User: Which surface of this DUF3240 domain-containing protein from Pseudomonadota does the nanobody cover?

Target: MPDVLLTLIMPDDIAQHVEDLLLSRPDLVPGFTVSAAEGHGSVVPLVEDTELVAGHAPRTVIRTVGPETAKREVLALIKREMPNANVFYWLIPIIEAKHI

Starting nanobody: QVQLQESGGGLEQAGDSLRLSCAASGLTGTVYLQGWFRQAPGKEREFVAYIDDRTGELYYTNSVKGRFTISRDNAKNTVYLQMNSLKPEDTAVYYCARLLLRVTGGTREFYWYWGQGTQVTVSS

Computed backbone of the complex, before any changes:
Amino acid sequence: MPDVLLTLIMPDDIAQHVEDLLLSRPDLVPGFTVSAAEGHGSVVPLVEDTELVAGHAPRTVIRTVGPETAKREVLALIKREMPNANVFYWLIPIIEAKHI
Amino acid sequence: QVQLQESGGGLEQAGDSLRLSCAASGLTGTVYLQGWFRQAPGKEREFVAYIDDRTGELYYTNSVKGRFTISRDNAKNTVYLQMNSLKPEDTAVYYCARLLLRVTGGTREFYWYWGQGTQVTVSS
């Protein structure tokens, strides 16, 4: 599979650092999108007292499409530079991604 | 269609100066970063200099600090790289690049656009 969608989910307070890592490697990440989300659980655990009372927390979602080898290298970069960060990810194979 | 066109490359002697230009057309969205990368034969593409368009701050890789100056002319949609005190190690294909940010309904989209490259060769 040449292309995958990498989705990253993280607490808002580390999002800028992750974005900066992606911006540092345009060879691996020719583009990405960032959106806000509300997290309700186990994949990025609620840790602050206010989050535990509310039952949810703000989250940042980053999505980027490209070769699987490049996206796995992105994951290795994040693990190396932010080894204890509360970042969850998944990879989804892409049938096709092109500009119209 | 976003298009970036480099010009100004050539053959120079060590110690000489050269100025690269990059004109842009077809841009939609906000320029977030713009600048220059280079790729020497057999090496990975590396960052040279860029402007953070939000703050106006300039960044340079260590090997070019004090010798290269990046600047822009927003009226002409053009970015420049003034390269002084050239060294043979500066030999590479130089690419201009722009990172565009587009915001749609609370989503921020970042995408890099690249020129075709211009060759700079510095002989000793």

Model: It covers a helix, a strand and the loop between them, mainly using its CDR3 loop. All structures and binding effects here are computed with a model, not measured. Numbering runs sequentially along each chain, with no antibody scheme.

User: The binder's Tyr32, in CDR1, grazes target Leu23. Tag the Tyr32 to Lys design as better, worse or a tie.

Model: A predicted tie. Lysine makes no lasting contact, so that light touch on the helix probably contributes little.

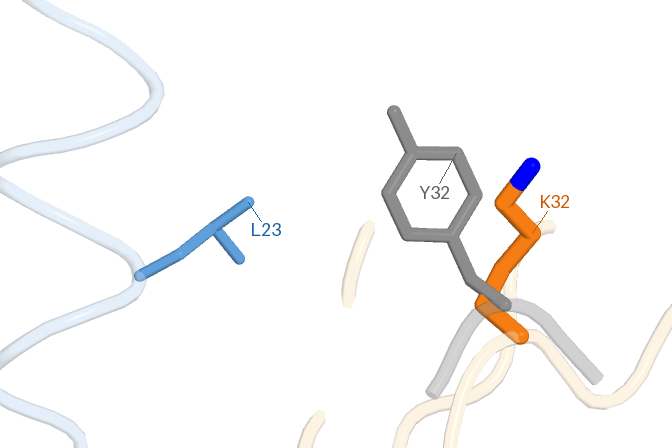
Tyr32 to Lys near target Leu23, with the old side chain gray, the new one orange and the target blue. Only one of the repeated predictions is pictured each time, with dashes for its possible hydrogen bonds; the discussion ignores those that don't recur across predictions.

User: In CDR3, Phe110 rests against target Phe32 and Val34, with a backbone hydrogen bond to the former. If we introduce Phe110 to Asn, should we expect improvement?

Model: No, expect a large decline. The binder can no longer be placed reliably. A small polar side chain probably cannot replace a ring against these hydrophobic residues.

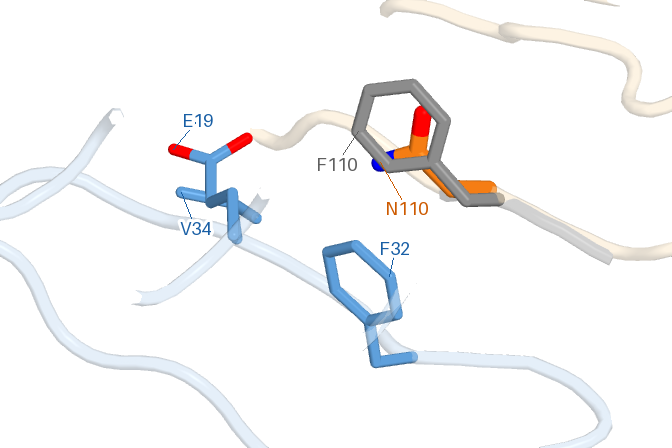
Phe110 to Asn, with target Glu19, Phe32 and Val34.

User: Leu101, also in CDR3, has no stable target contact. How does Leu101 to Val change predicted affinity?

Model: It holds steady. Valine makes no stable contact either, which likely explains the tolerance.

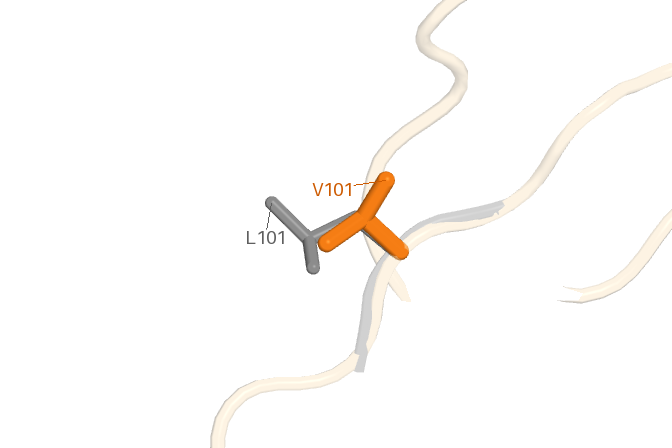
Leu101 to Val, with no target residue near enough to draw.

User: CDR3's Glu109 lies against target Thr33. Is Glu109 to Ala likely to make the binder stickier?

Model: No, likely unchanged. Alanine only brushes target Phe32 and Thr33, suggesting that the long acidic side chain is dispensable.

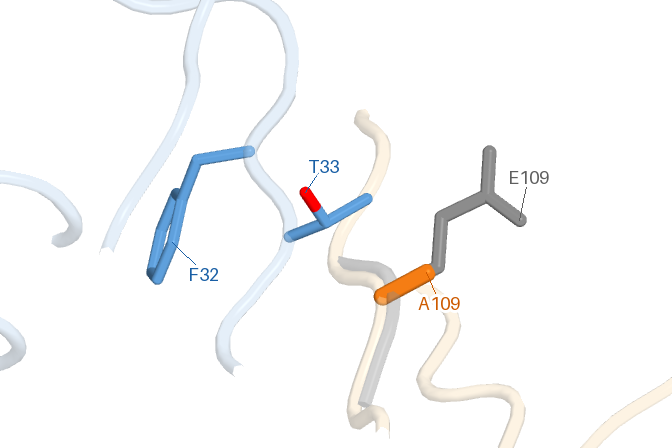
Glu109 to Ala, beside target Phe32 and Thr33.

User: CDR3's Thr107 skims target Thr33, Val34 and Ser35. Does the Thr107 to Gln design bind more tightly than the current lead?

Model: No, about as tightly, by prediction. Glutamine settles against target Thr33 and Ser35, while binder Tyr111 loses contact with target Pro30, so gain and loss may cancel.

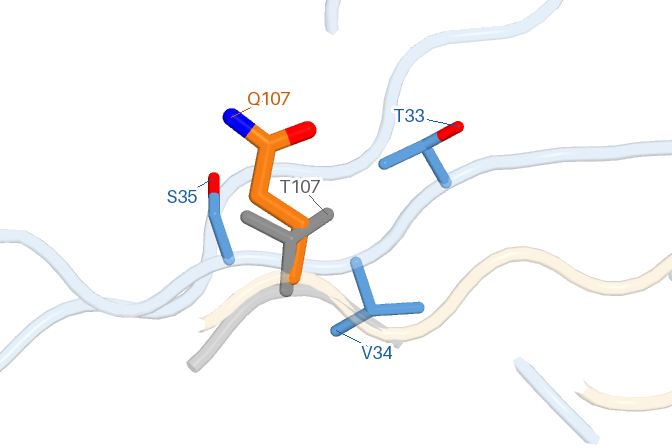
Thr107 to Gln, with target Thr33, Val34 and Ser35.

User: CDR3's Arg108 forms a salt bridge with target Glu19 and meets target Val34 through packing and a backbone hydrogen bond. Is Arg108 to Asn better, worse or a tie?

Model: Far worse, as modelled, with no dependable bound arrangement. Asparagine lacks arginine's charge and reach, so losing the salt bridge is a plausible cause.

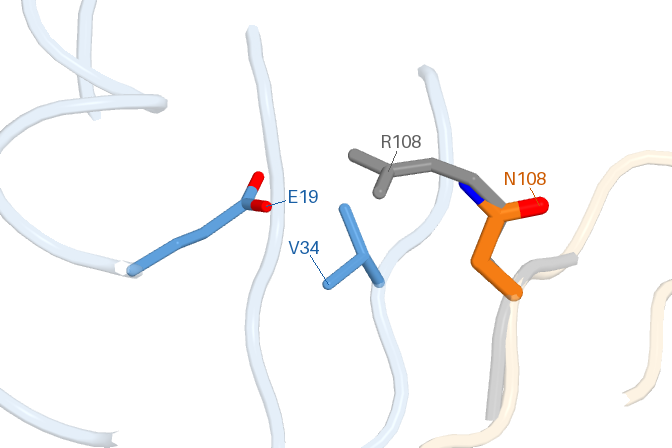
Arg108 to Asn, with target Glu19 and Val34.

User: Returning to the ring against target Phe32 and Val34, should we expect Phe110 to Val to improve the binder?

Model: No, expect a steep decline. The binder's placement becomes uncertain. Hydrophobicity alone seems insufficient, as short, branched valine probably cannot fill the ring's space.

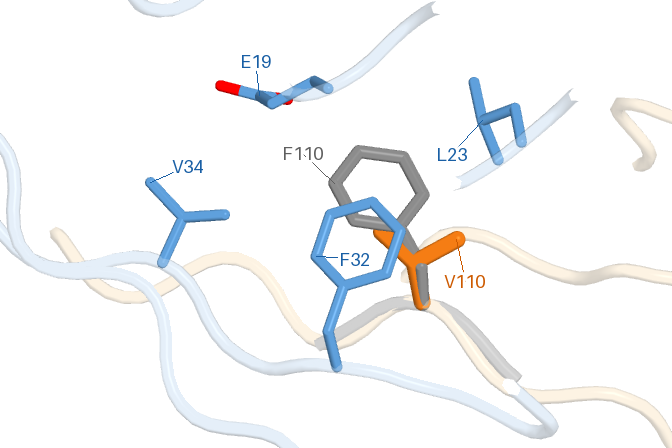
Phe110 to Val, with target Glu19, Leu23, Phe32 and Val34.

User: In CDR3, Thr107 skims the strand, Tyr111 covers target Pro30 and Gly31, and Trp112 rests on target Pro26 while bonding backbone to backbone with Pro30. Describe the combined effect of Thr107 to Val, Tyr111 to Arg and Trp112 to Arg.

Model: Predicted affinity falls sharply, and no convincing complex emerges. Charged side chains may suit this proline-rich loop poorly, but no single substitution can be blamed.

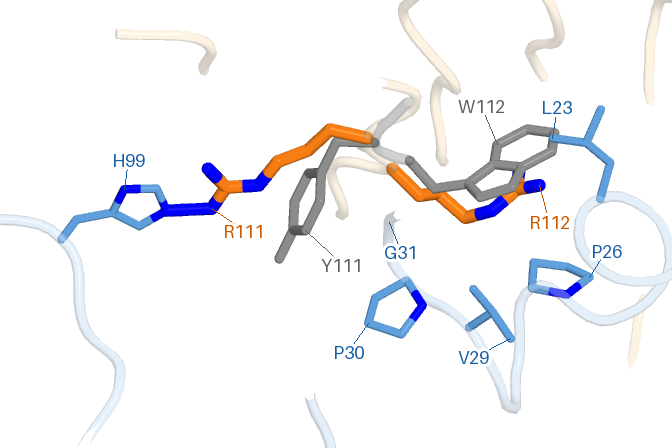
Trp112 to Arg and Tyr111 to Arg, with target residues including Pro26, Pro30 and Gly31.

User: CDR3's Leu99 contacts target Leu23, while binder Arg108 and Phe110 line the strand. Are Leu99 to Ile, Arg108 to Glu and Phe110 to Leu together likely to make it stickier?

Model: No, likely far less sticky. The new contacts cannot be read reliably. Glutamate may repel target Glu19 and leucine may replace the ring poorly, though their effects are inseparable here.

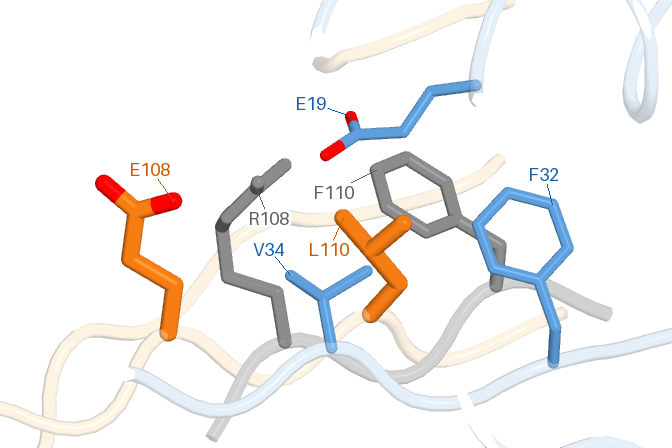
Phe110 to Leu and Arg108 to Glu, with target Glu19, Phe32 and Val34.

User: Leu99 to Ala shortens the side chain lying against target Leu23. Does this design bind more tightly than the current lead, still the starting nanobody?

Model: Yes, it is predicted to bind more tightly, and it becomes the current lead. Alanine only grazes Leu23, binder Tyr32 now presses against that residue, and CDR2's Arg54 gains a salt bridge with target Asp20. Binder Tyr111 loses its contact with target Pro30. Less bulk may let the other loops settle against the helix.

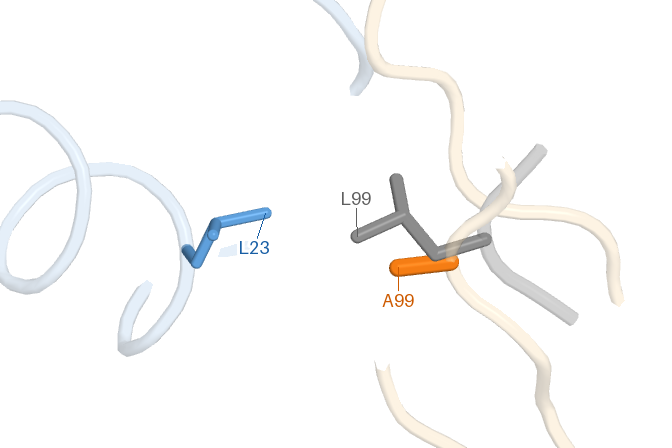
Leu99 to Ala, beside target Leu23.

User: CDR1's Leu33 touches target Leu23, binder Arg108 pairs with target Glu19, and binder Trp112 holds the proline loop. Tag the combination of Leu33 to Met, Arg108 to Ile and Trp112 to Gln.

Model: Far worse in the prediction, with no trustworthy placement. Removing both a positive charge and a large ring could explain it, but each substitution's share is unknown.

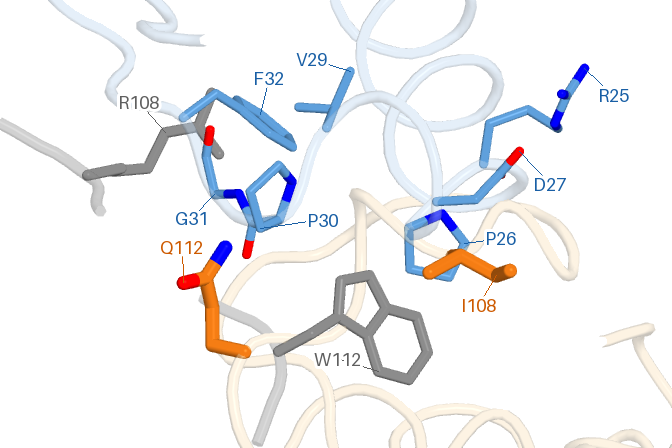
Trp112 to Gln and Arg108 to Ile, overlaid on the earlier design's pose, with target residues including Pro26, Pro30 and Phe32.

User: Binder Glu109 still lies against target Thr33. If we introduce Glu109 to Asn, should we expect improvement?

Model: No, expect no meaningful change. Asparagine hydrogen-bonds to Thr33, and binder Thr107 also nestles against it. The bond may only repay the cost of displacing water, and the current lead stays.

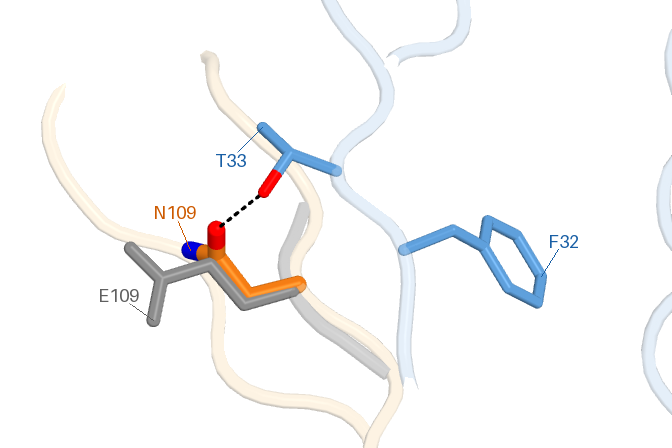
Glu109 to Asn, with target Phe32 and Thr33.

User: In the current lead, Tyr32 contacts target Leu23, CDR3's Val103 has no stable contact, and Glu109 meets target Thr33. Describe the effect of combining Tyr32 to Ala, Val103 to Thr and Glu109 to Asn.

Model: Predicted affinity rises, and all three join Ala99 in the current lead. The binder's Ala32 and Thr103 make no lasting contact, its Asn109 hydrogen-bonds to target Thr33, its Thr107 leans on that same residue, and its Tyr111 regains target Pro30. Asn109 alone ties, so at least one other substitution seems necessary, but the contacts do not show which.

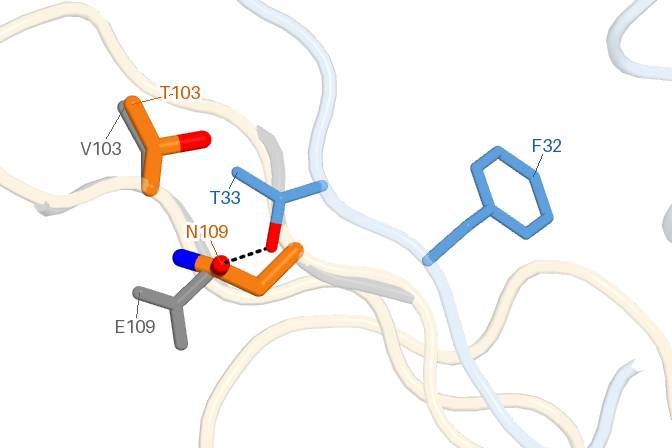
Glu109 to Asn and Val103 to Thr, with target Phe32 and Thr33.

User: Binder Tyr111 now covers target Pro30 and Gly31. Is Tyr111 to Gln likely to make the binder stickier?

Model: Yes, likely stickier, and this becomes the current lead. Glutamine hydrogen-bonds to the backbone of target Pro30, and binder Asn109 adds a bond to the backbone of target Phe32, although binder Thr107 loses its packing against target Thr33. The exposed backbone here seems to favor a polar partner over a ring.

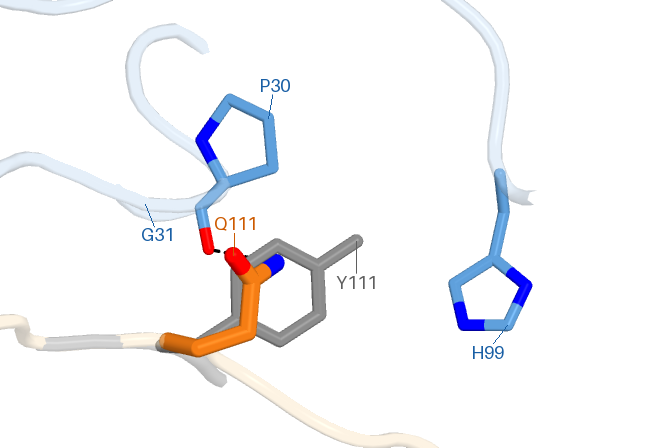
Tyr111 to Gln, with target Pro30, Gly31 and His99.

User: In CDR3, Gly106 brushes target Val34, Phe110 now contacts target Leu23 as well as Phe32 and Val34, and Trp112 rests on both loop prolines. Does a design with Gly106 to Pro, Phe110 to Arg and Trp112 to Val bind more tightly?

Model: No, far less tightly, by prediction, and its position on the target is unresolved. Losing both rings probably strips away hydrophobic packing, and proline may distort CDR3, but these causes cannot be separated.

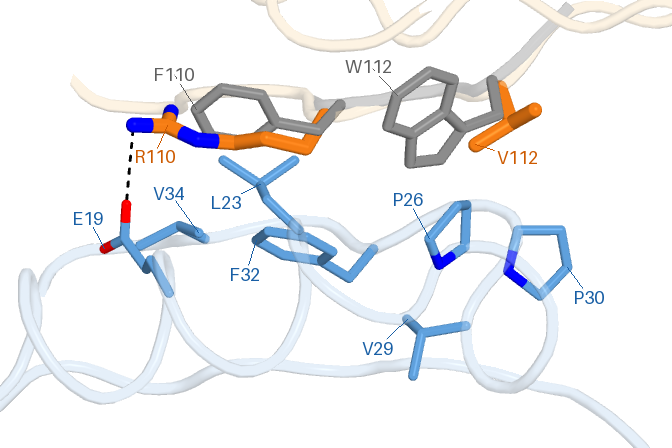
Phe110 to Arg and Trp112 to Val, with target residues including Leu23, Pro26, Pro30, Phe32 and Val34.

User: Phe110 to Tyr adds a hydroxyl to the ring among target Leu23, Phe32 and Val34. Better, worse or a tie?

Model: A computed tie, so phenylalanine stays. Tyrosine keeps the backbone bond and the packing against target Leu23 and Phe32, though not Val34. The aromatic ring appears to be what matters.

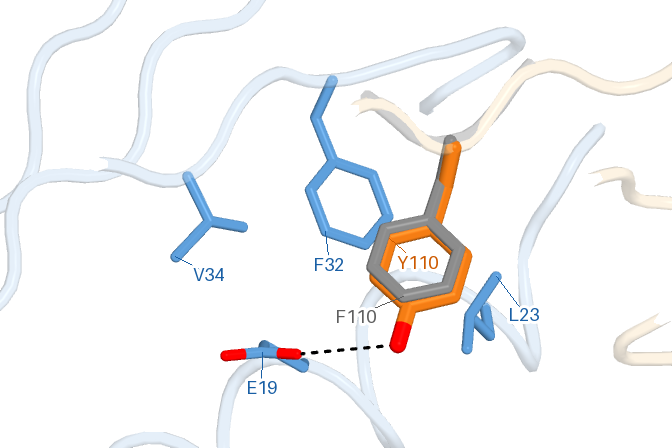
Phe110 to Tyr, with target Glu19, Leu23, Phe32 and Val34.

User: The binder's Ala99 grazes target Leu23, its Arg108 pairs with target Glu19, and its Asn109 bonds to target Phe32 and Thr33. Should we expect improvement from Ala99 to Met, Arg108 to Lys and Asn109 to Tyr together?

Model: No, expect a large decline. Lysine keeps arginine's contacts and methionine lies against target Leu23, but tyrosine trades the hydrogen bonds for packing against target Thr33. Framework Trp114 also loses target Pro26. Lost bonds and renewed bulk at position 99 are plausible causes, though no substitution is isolated.

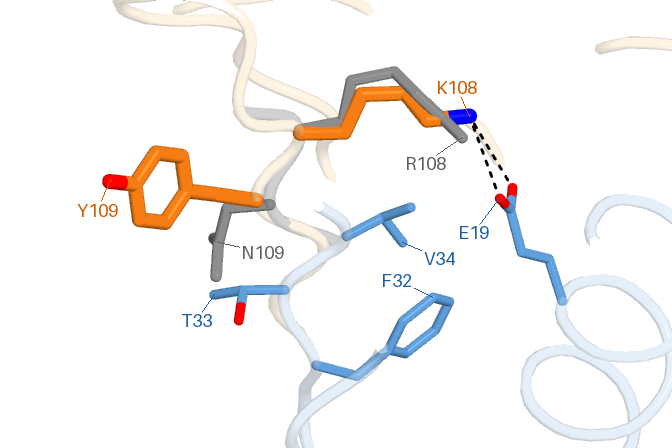
Arg108 to Lys and Asn109 to Tyr, with target Glu19, Phe32, Thr33 and Val34.

User: Describe the effect of Phe110 to Asn in the current lead, where the ring meets target Leu23, Phe32 and Val34.

Model: Predicted affinity falls steeply. Asparagine keeps the backbone bond and still touches target Leu23 and Phe32, but not Val34, and binder Asn109 loses its bond to target Phe32. Backbone pairing apparently cannot compensate for the missing ring.

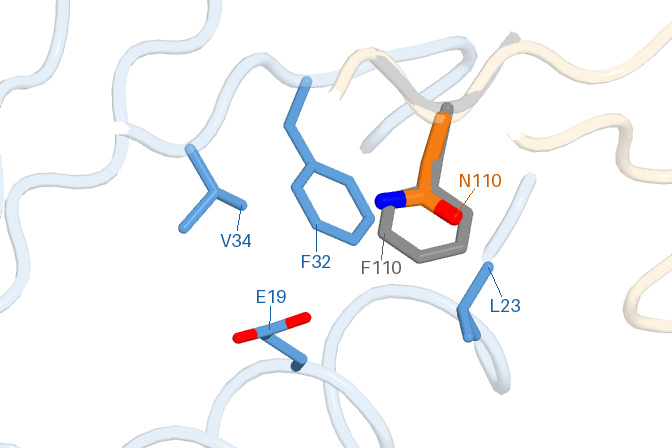
Phe110 to Asn, with target Glu19, Leu23, Phe32 and Val34.

User: Which design comes out best overall?

Model: The one carrying Tyr32 to Ala, Leu99 to Ala, Val103 to Thr, Glu109 to Asn and Tyr111 to Gln. It is predicted to bind far better than the start, with a confidently modelled interface.

Final nanobody: QVQLQESGGGLEQAGDSLRLSCAASGLTGTVALQGWFRQAPGKEREFVAYIDDRTGELYYTNSVKGRFTISRDNAKNTVYLQMNSLKPEDTAVYYCARALLRTTGGTRNFQWYWGQGTQVTVSS

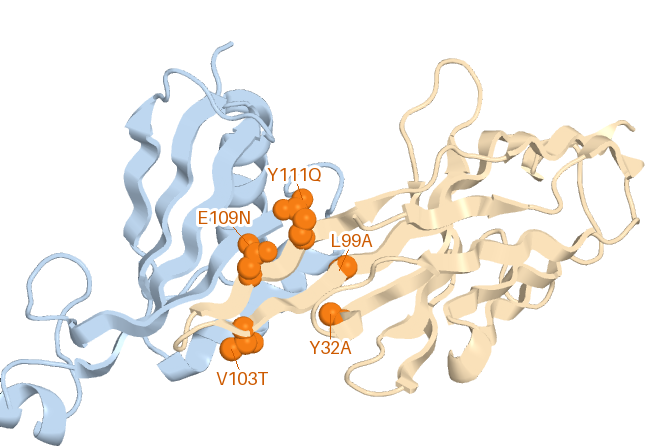
The whole final complex, with the target pale blue, the binder pale orange and side chains that differ from the start as orange spheres.

User: What does this target want from a binder?

Model: The predictions favor a CDR3 whose backbone at positions 108, 110 and 112 pairs with target Val34, Phe32 and Pro30. Along it, they favor arginine at 108 for target Glu19, phenylalanine or tyrosine at 110 for the hydrophobic patch, and tryptophan at 112 for the prolines, although Trp112 is only ever replaced in combinations. In between, glutamine at 111 and, less certainly, asparagine at 109 supply hydrogen bonds to the target backbone.

Small alanine is favored at binder position 99, apparently letting Arg54 reach target Asp20. Binder Leu33 covers target Leu23, and framework Phe37 and Trp114 cover target Pro26. The single substitutions at binder positions 32, 101 and 107 matter little. The predictions argue against losing the ring at 110 or the positive charge at 108 and, more tentatively, against replacing Trp112 or restoring bulk at 99.